Researcher: The target is a STAS/SEC14 domain-containing protein from Chloroflexota.

Target sequence: MATITLIDNQYVTLWFHEETGIVHHVYRLGIGGDYLKEALMRGTDCLIERRAFKWLSDNRAIEGVTDEEAKWIDEVWLPRTMAAGWKYWALVVPESVAGRMNMIQFVESFANQGVTVRVFTDPDKAMDWLINVDKRA

Starting minibinder: SLQERYERLFREAEEGGDPRRLFKIAKKLFDDVFPEYIKAGESDSPDGKKRVKELFELLKKINAVEEELERRIAEMQ

Backbone model:
């Protein structure tokens, strides 16, 4: 049973949970720019390295991403992450209405690429869903 | 109903209502719909899945009106 810390700085903690195969980030207030890009790319590299396909995003503290960041996510990060075999996304939404409105674009765009997306307000329920989502068959 | 509130919001925006007032209404409506969307997502039933899709479409529509109102507010500055 091992949880590996991939990144831990002022704006983000990123883990990989070996027993469940889950990439997991917690953003903090102020995340953006290079900190955001680094966390997302490192998580994608982890999906490749570990042959994993589950990602838990804890975005409760984020107020959204800028238009430039959203464009980079859709045009650079998403193609690479789909190529990595990403299948399941649990999103713990921002606490603010503005943040929740900002996240809608990603729920739709990732689902259109074939990711199974589920939205939560509770990170424990998000984790439970990711652990069990592919075991119901 | 949440759908009726959306239709009123959309109509008032289309008729050129005050963008700052309508922006606040859009945010409030989004905030009222969101918990229902989360609650519907807790069910794996076909009815629950259908409800999730309906509520997500409603959230998208509200967001589109909010974005248009935001553009109008920016033009006022």
């Amino acid at each position: 049973m091992a949880t590996i810390t991939l990144i831990d700085n002022q704006y983000v903690t990123l883990w990989f949970h070996e027993e469940t195969g889950i990439v997991h980030h917690v953003y903090r207030l102020g995340i953006g720019g290079d900190y955001l890009k680094e966390a997302l790319m490192r998580g994608t590299d982890c999906l490749i390295e570990r042959r994993a396909f589950k990602w838990l995003s804890d975005n409760r503290a984020i107020e959204g991403v800028t238009d430039e960041e959203a464009k980079w996510i859709d045009e650079v990060w998403l193609p690479r992450t789909m190529a990595a075999g990403w299948k399941y996304w649990a999103l713990v939404v921002p606490e603010s209405v503005a943040g929740r409105m900002n996240m809608i674009q990603f729920v739709e765009s990732f689902a259109n690429q074939g990711v199974t997306v589920r939205v939560f307000t509770d990170p424990d329920k998000a984790m439970d869903w990711l652990i069990n989502v592919d075991k119901r068959a | 109903s949440l759908q009726e509130r959306y239709e009123r919001l959309f109509r008032e925006a289309e008729e050129g209502g005050d963008p700052r007032r309508l922006f606040k209404i859009a945010k409030k409506l989004f905030d009222d719909v969101f918990p229902e969307y989360i609650k519907a997502g807790e069910s794996d039933s076909p009815d629950g899945k259908k409800r999730v899709k309906e509520l997500f479409e409603l959230l998208k529509k509200i967001n589109a009106v909010e974005e248009e109102l935001e553009r109008r507010i920016a033009e006022m500055q």

Modeller: All structures and outcomes here are computed predictions, not measurements.

Researcher: In the binder's second helix, Phe30 rests against the target's Arg100, Met101 and Ile104. F30P is predicted to impair recognition. True?

Modeller: True, severely. No reliable binding pose emerges. Proline removes the aromatic ring and probably distorts the helix too.

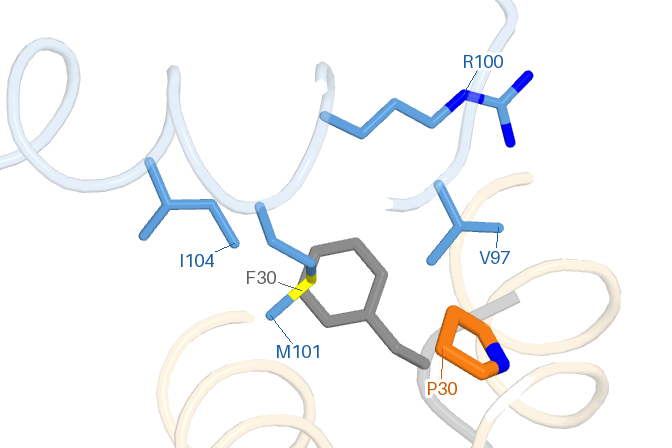
F30P near target Val97, Arg100, Met101 and Ile104, with the old side chain gray, the new one orange and target residues blue. Dashes in these pictures mark polar contacts in a single prediction; the discussion ignores those that don't recur across predictions.

Researcher: Tyr37, on the same helix, touches the target's Val119. Is the Y37M mutant predicted to bind weaker than the parent, or stronger?

Modeller: Much weaker, with no dependable pose. Flexible methionine may be a poor substitute for a flat ring with a hydroxyl.

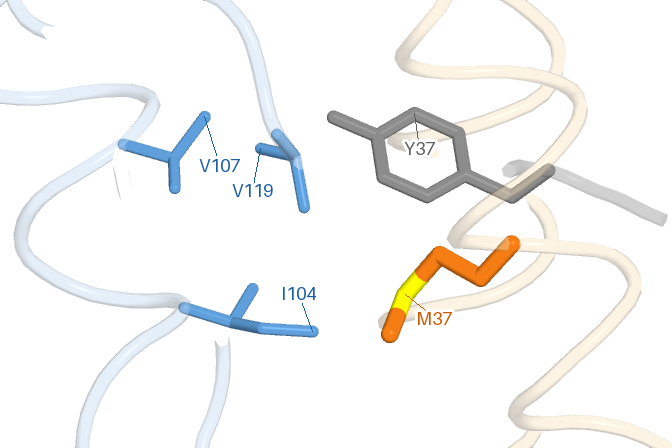
Y37M near target Ile104, Val107 and Val119.

Researcher: Lys60, in the binder's third helix, forms a salt bridge with the target's Glu108. Verdict on K60L?

Modeller: Highly detrimental in the prediction, which finds no convincing pose. Leucine removes the charge and adds branched bulk, and this mutant cannot separate those effects.

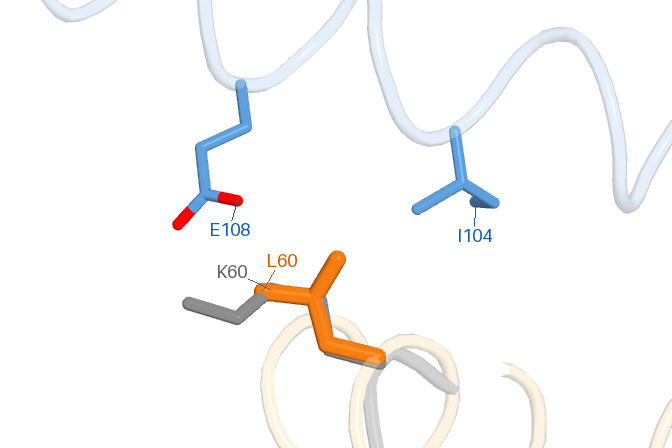
K60L laid onto the parent's pose, near target Ile104 and Glu108.

Researcher: Further along that helix, Glu66 touches the target's Met101. E66Q would impair predicted recognition. True?

Modeller: Not true; it stays steady. Glutamine keeps the contact, and the binder's Asn63 also settles against Met101. The charge seems dispensable, but the parent stays.

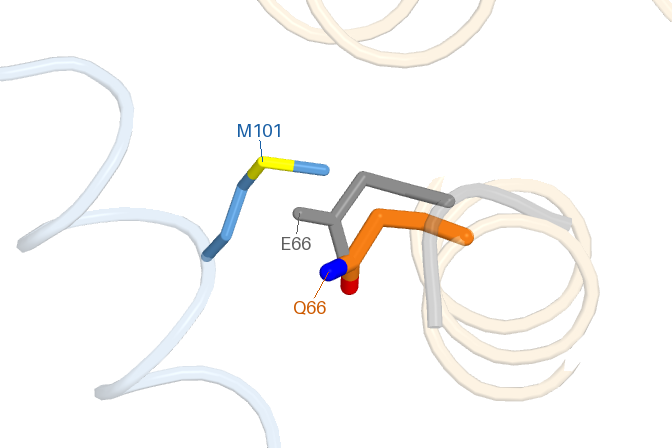
E66Q beside target Met101.

Researcher: Phe56, also in the third helix, covers the target's Ile104, Val107 and Glu108. Should F56E bind weaker or stronger?

Modeller: Far weaker, most likely, with no trustworthy pose. Glutamate would put a charge against hydrophobic residues and near the like-charged Glu108.

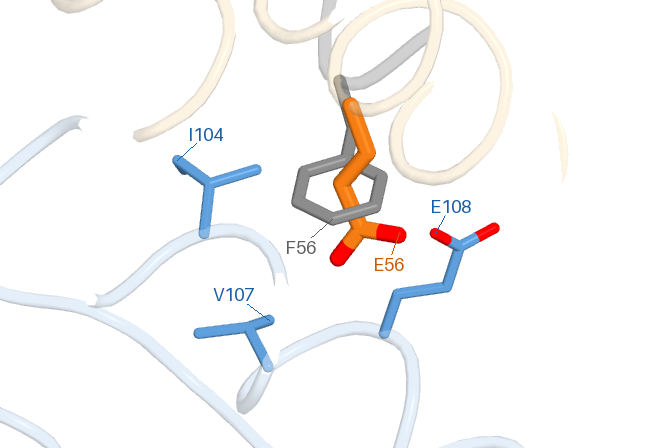
F56E near target Ile104, Val107 and Glu108.

Researcher: And the verdict on F56V, replacing that same ring?

Modeller: Also predicted to be very detrimental. Valine reaches only the target's Ile104, and the binder shifts. Hydrophobicity alone seems insufficient without the ring's breadth.

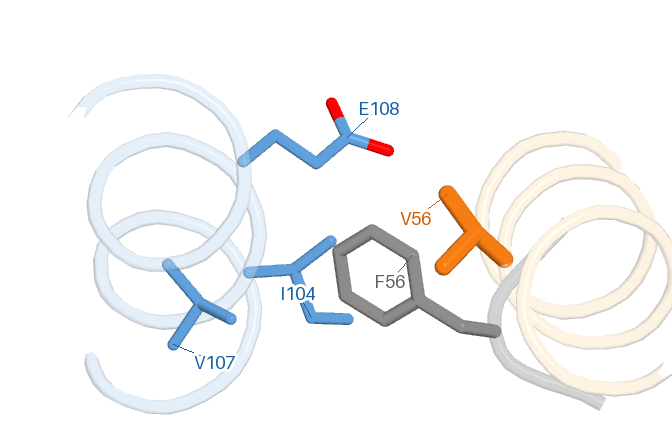
F56V near target Ile104, Val107 and Glu108.

Researcher: The binder's nearby Leu59 leans on the target's Ile104. L59Y is expected to impair recognition. True?

Modeller: True, and badly. The prediction yields no reliable pose. Tyrosine may be too large for the space that leucine fills.

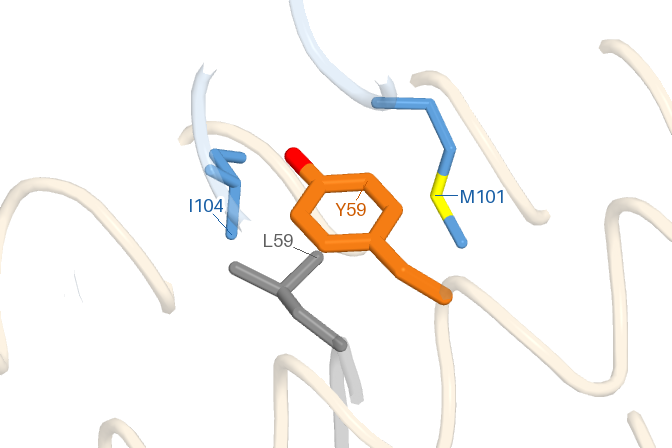
L59Y near target Met101 and Ile104.

Researcher: Back to Glu66, against the target's Met101. Would E66Y bind weaker or stronger?

Modeller: Stronger, most likely, and it becomes the parent. Tyrosine keeps the contact, while the binder's Asn63 trades a hydrogen bond to Met101's backbone for packing against that residue. Glutamine changed little here, so the gain plausibly comes from an aromatic surface suiting methionine.

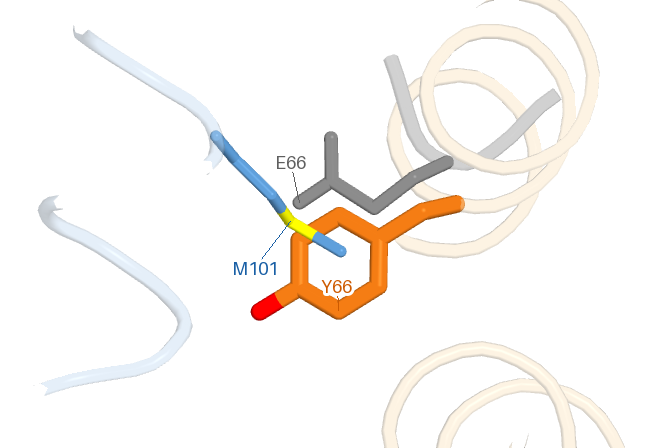
E66Y beside target Met101.

Researcher: Asn63 now lies against the target's Met101. Verdict on N63D?

Modeller: Predicted neutral, so it is not kept. Aspartate holds the contact, but the binder shifts. Its Phe34 and Tyr37 reach the target's Ile104, and Tyr37 hydrogen-bonds to Glu108. Meanwhile its Lys27 and Asp31 leave the target's Val97, and Phe30 leaves Ile104. The gains and losses may cancel.

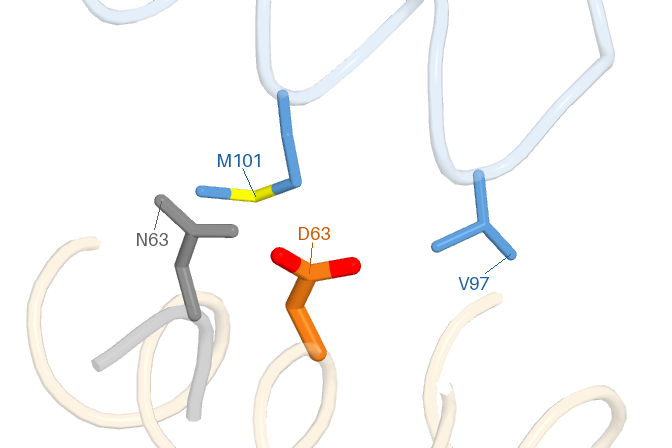
N63D near target Val97 and Met101.

Researcher: Lys60 touches the target's Ile104 and still pairs with Glu108. K60A would impair predicted recognition. True?

Modeller: Not true; recognition would improve, and K60A joins E66Y in the parent. Alanine only grazes the target's Met101. The binder shifts much as with N63D, and its Tyr37 now hydrogen-bonds to Glu108. That shift brought no gain before, so it cannot be the whole explanation. The salt bridge appears expendable, and a small residue may allow a fit that leucine, tried in an earlier parent, obstructed.

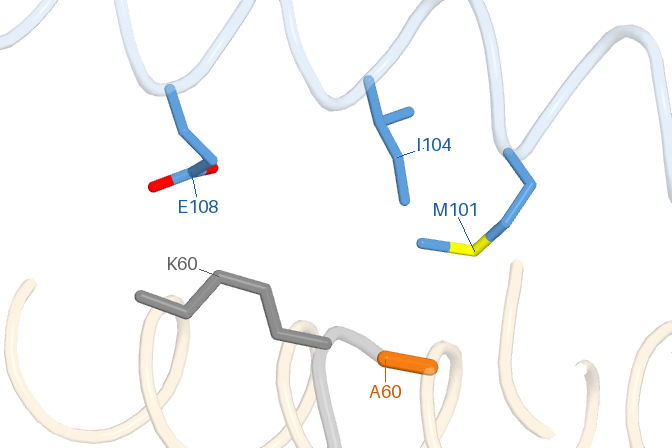
K60A near target Met101, Ile104 and Glu108.

Researcher: Asp31, in the second helix, now has no steady target contact. Is D31Y expected to bind weaker or stronger?

Modeller: Much weaker. Tyrosine reaches the target's Val97, but the binder loses Tyr37's hydrogen bond to Glu108 and Phe56's contact with Gln105. The new contact seems to come at the expense of better ones.

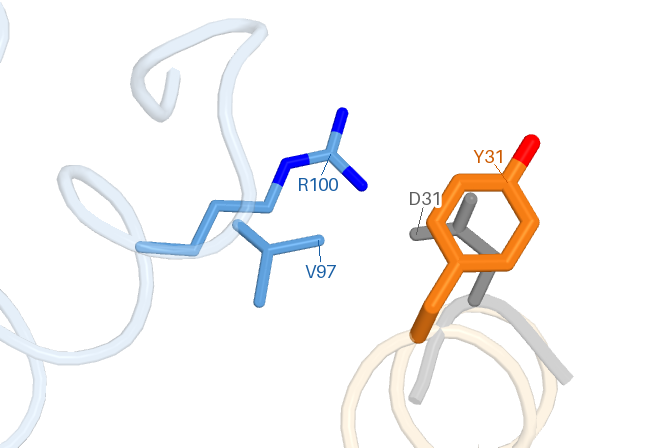
D31Y near target Val97 and Arg100.

Researcher: The binder's Ile38 sits against Val119, on a target strand. Verdict on I38R?

Modeller: Strongly detrimental, with no credible pose predicted. A long, charged side chain probably suits this nonpolar contact poorly.

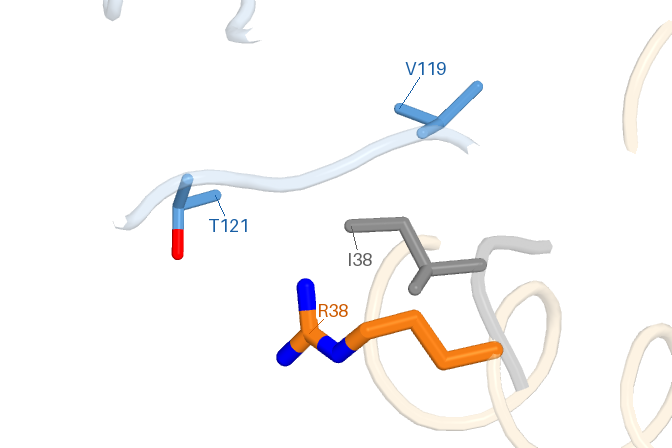
I38R laid onto the parent's pose, near target Val119 and Thr121.

Researcher: Phe34, a turn earlier, contacts the target's Val93, Arg100, Ile104 and Val119. F34Q is predicted to impair recognition. True?

Modeller: True, greatly, and no dependable pose remains. Polar glutamine presumably cannot fill this largely hydrophobic space between the target's loop, helix and strand.

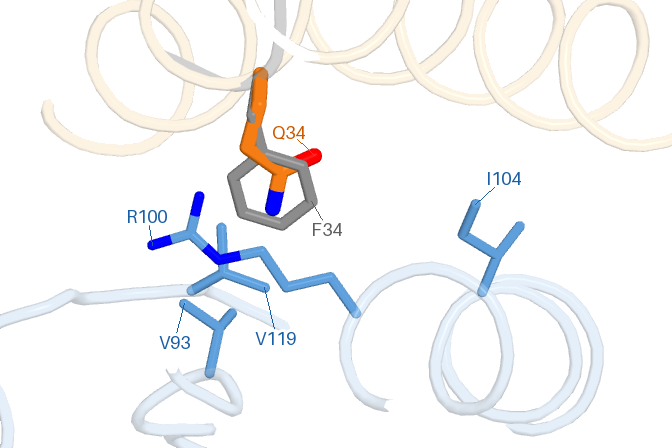
F34Q near target Val93, Arg100, Ile104 and Val119.

Researcher: Return to Asn63, which touches only the target's Met101. Would N63F bind weaker or stronger?

Modeller: Stronger, most likely, and it is carried forward. The ring spans the target's Val97, Ala98 and Met101, probably covering nonpolar surface that asparagine and aspartate could not. The binder's Ala60 also settles onto Met101 and its Gly41 gains a backbone hydrogen bond to Arg118, although Phe34 leaves Val119.

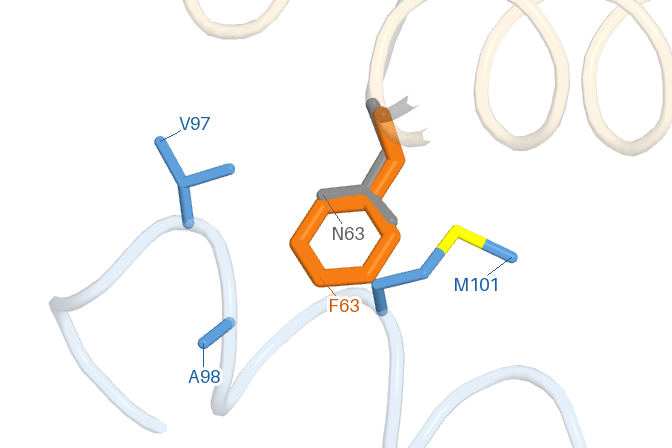
N63F near target Val97, Ala98 and Met101.

Researcher: With Phe63 covering that patch, what is the verdict on F63Q?

Modeller: Very detrimental, by prediction. Glutamine retains only the target's Met101. The pose shifts, pulling the binder's Phe34 and Tyr37 off Ile104 and breaking Tyr37's hydrogen bond to Glu108. This suggests the ring helps hold the whole arrangement.

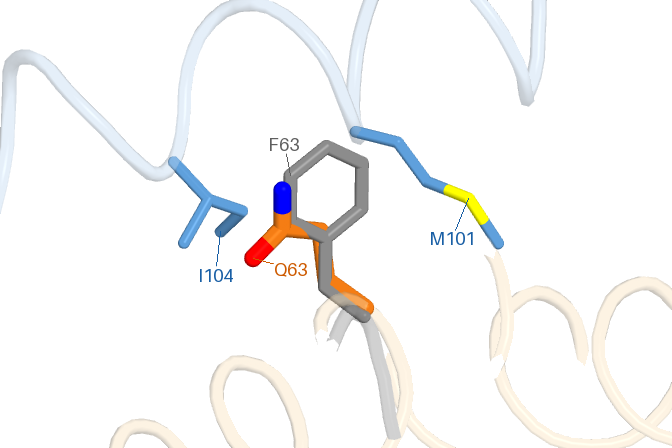
F63Q near target Met101 and Ile104, with the parent laid onto the new pose.

Researcher: The binder's Phe30 now rests on the target's Val97, Arg100 and Met101. F30L would impair predicted recognition. True?

Modeller: True, by a wide margin. Leucine merely brushes Val97 and Met101, and the binder's Phe56 and Ala60 lose Met101. A new salt bridge from its Asp31 to the target's Arg100 does not compensate. Leucine suits helices, so the missing ring is the likely cause.

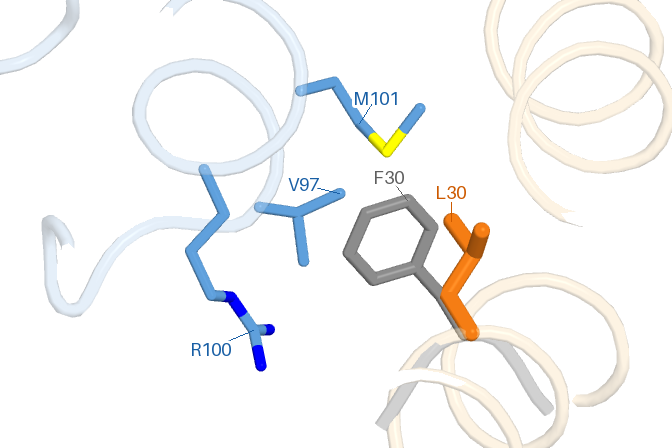
F30L near target Val97, Arg100 and Met101.

Researcher: The binder's Glu42, in the second helix, has only a glancing contact with the target's Arg118. Is E42Q predicted to bind weaker or stronger?

Modeller: Probably neither; roughly equal, so the parent stays. Gln42 makes a backbone hydrogen bond to Arg118, but the charge at this edge seems to matter little.

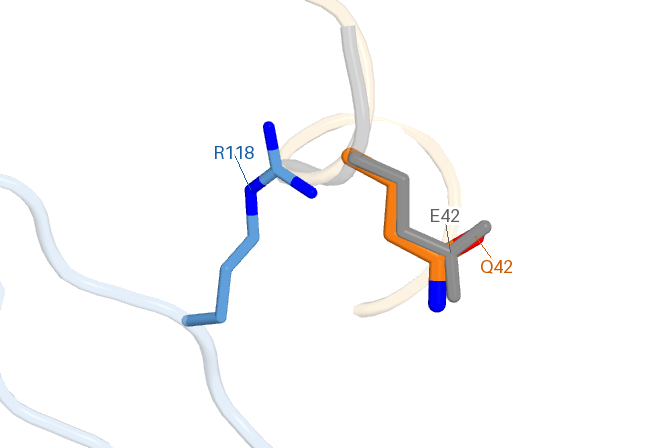
E42Q beside target Arg118.

Researcher: Which design comes out best overall?

Modeller: K60A/N63F/E66Y, predicted to bind far better than the start, with a confidently modelled interface.

Final sequence: SLQERYERLFREAEEGGDPRRLFKIAKKLFDDVFPEYIKAGESDSPDGKKRVKELFELLAKIFAVYEELERRIAEMQ

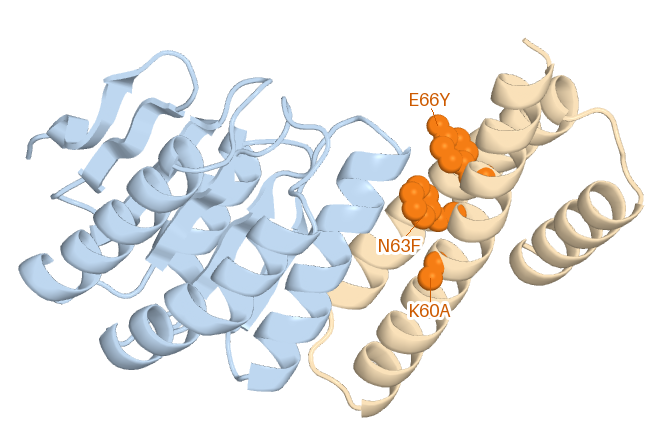
The final complex, with the target pale blue, the binder pale orange and side chains that differ from the start as orange spheres.

Researcher: What does this target want from a binder?

Modeller: The predictions favor broad aromatic coverage of the target's helical face from Val97 to Glu108. On the binder's second helix, Phe30 covers Val97, Arg100 and Met101, Phe34 links Val93 with Arg100 and Ile104, and Tyr37 touches Ile104 while hydrogen-bonding to Glu108. Nonpolar Ile38 and the backbone of Gly41 engage the target's strand at Val119 and Arg118.

On the third helix, they favor Phe56 and the more compact Leu59 against the target's Ile104, and a small residue at 60 beside Met101. Rings also suit 63 and 66, with Phe63 spanning Val97, Ala98 and Met101, and Tyr66 ending up against Val97.

They disfavor replacing the rings at binder positions 30, 34, 37, 56 and 63 with smaller or polar side chains, placing arginine at 38 or leucine at 60, and adding tyrosine at 31 or 59. An extra contact or salt bridge appears to be worth little if it disturbs the surrounding packing.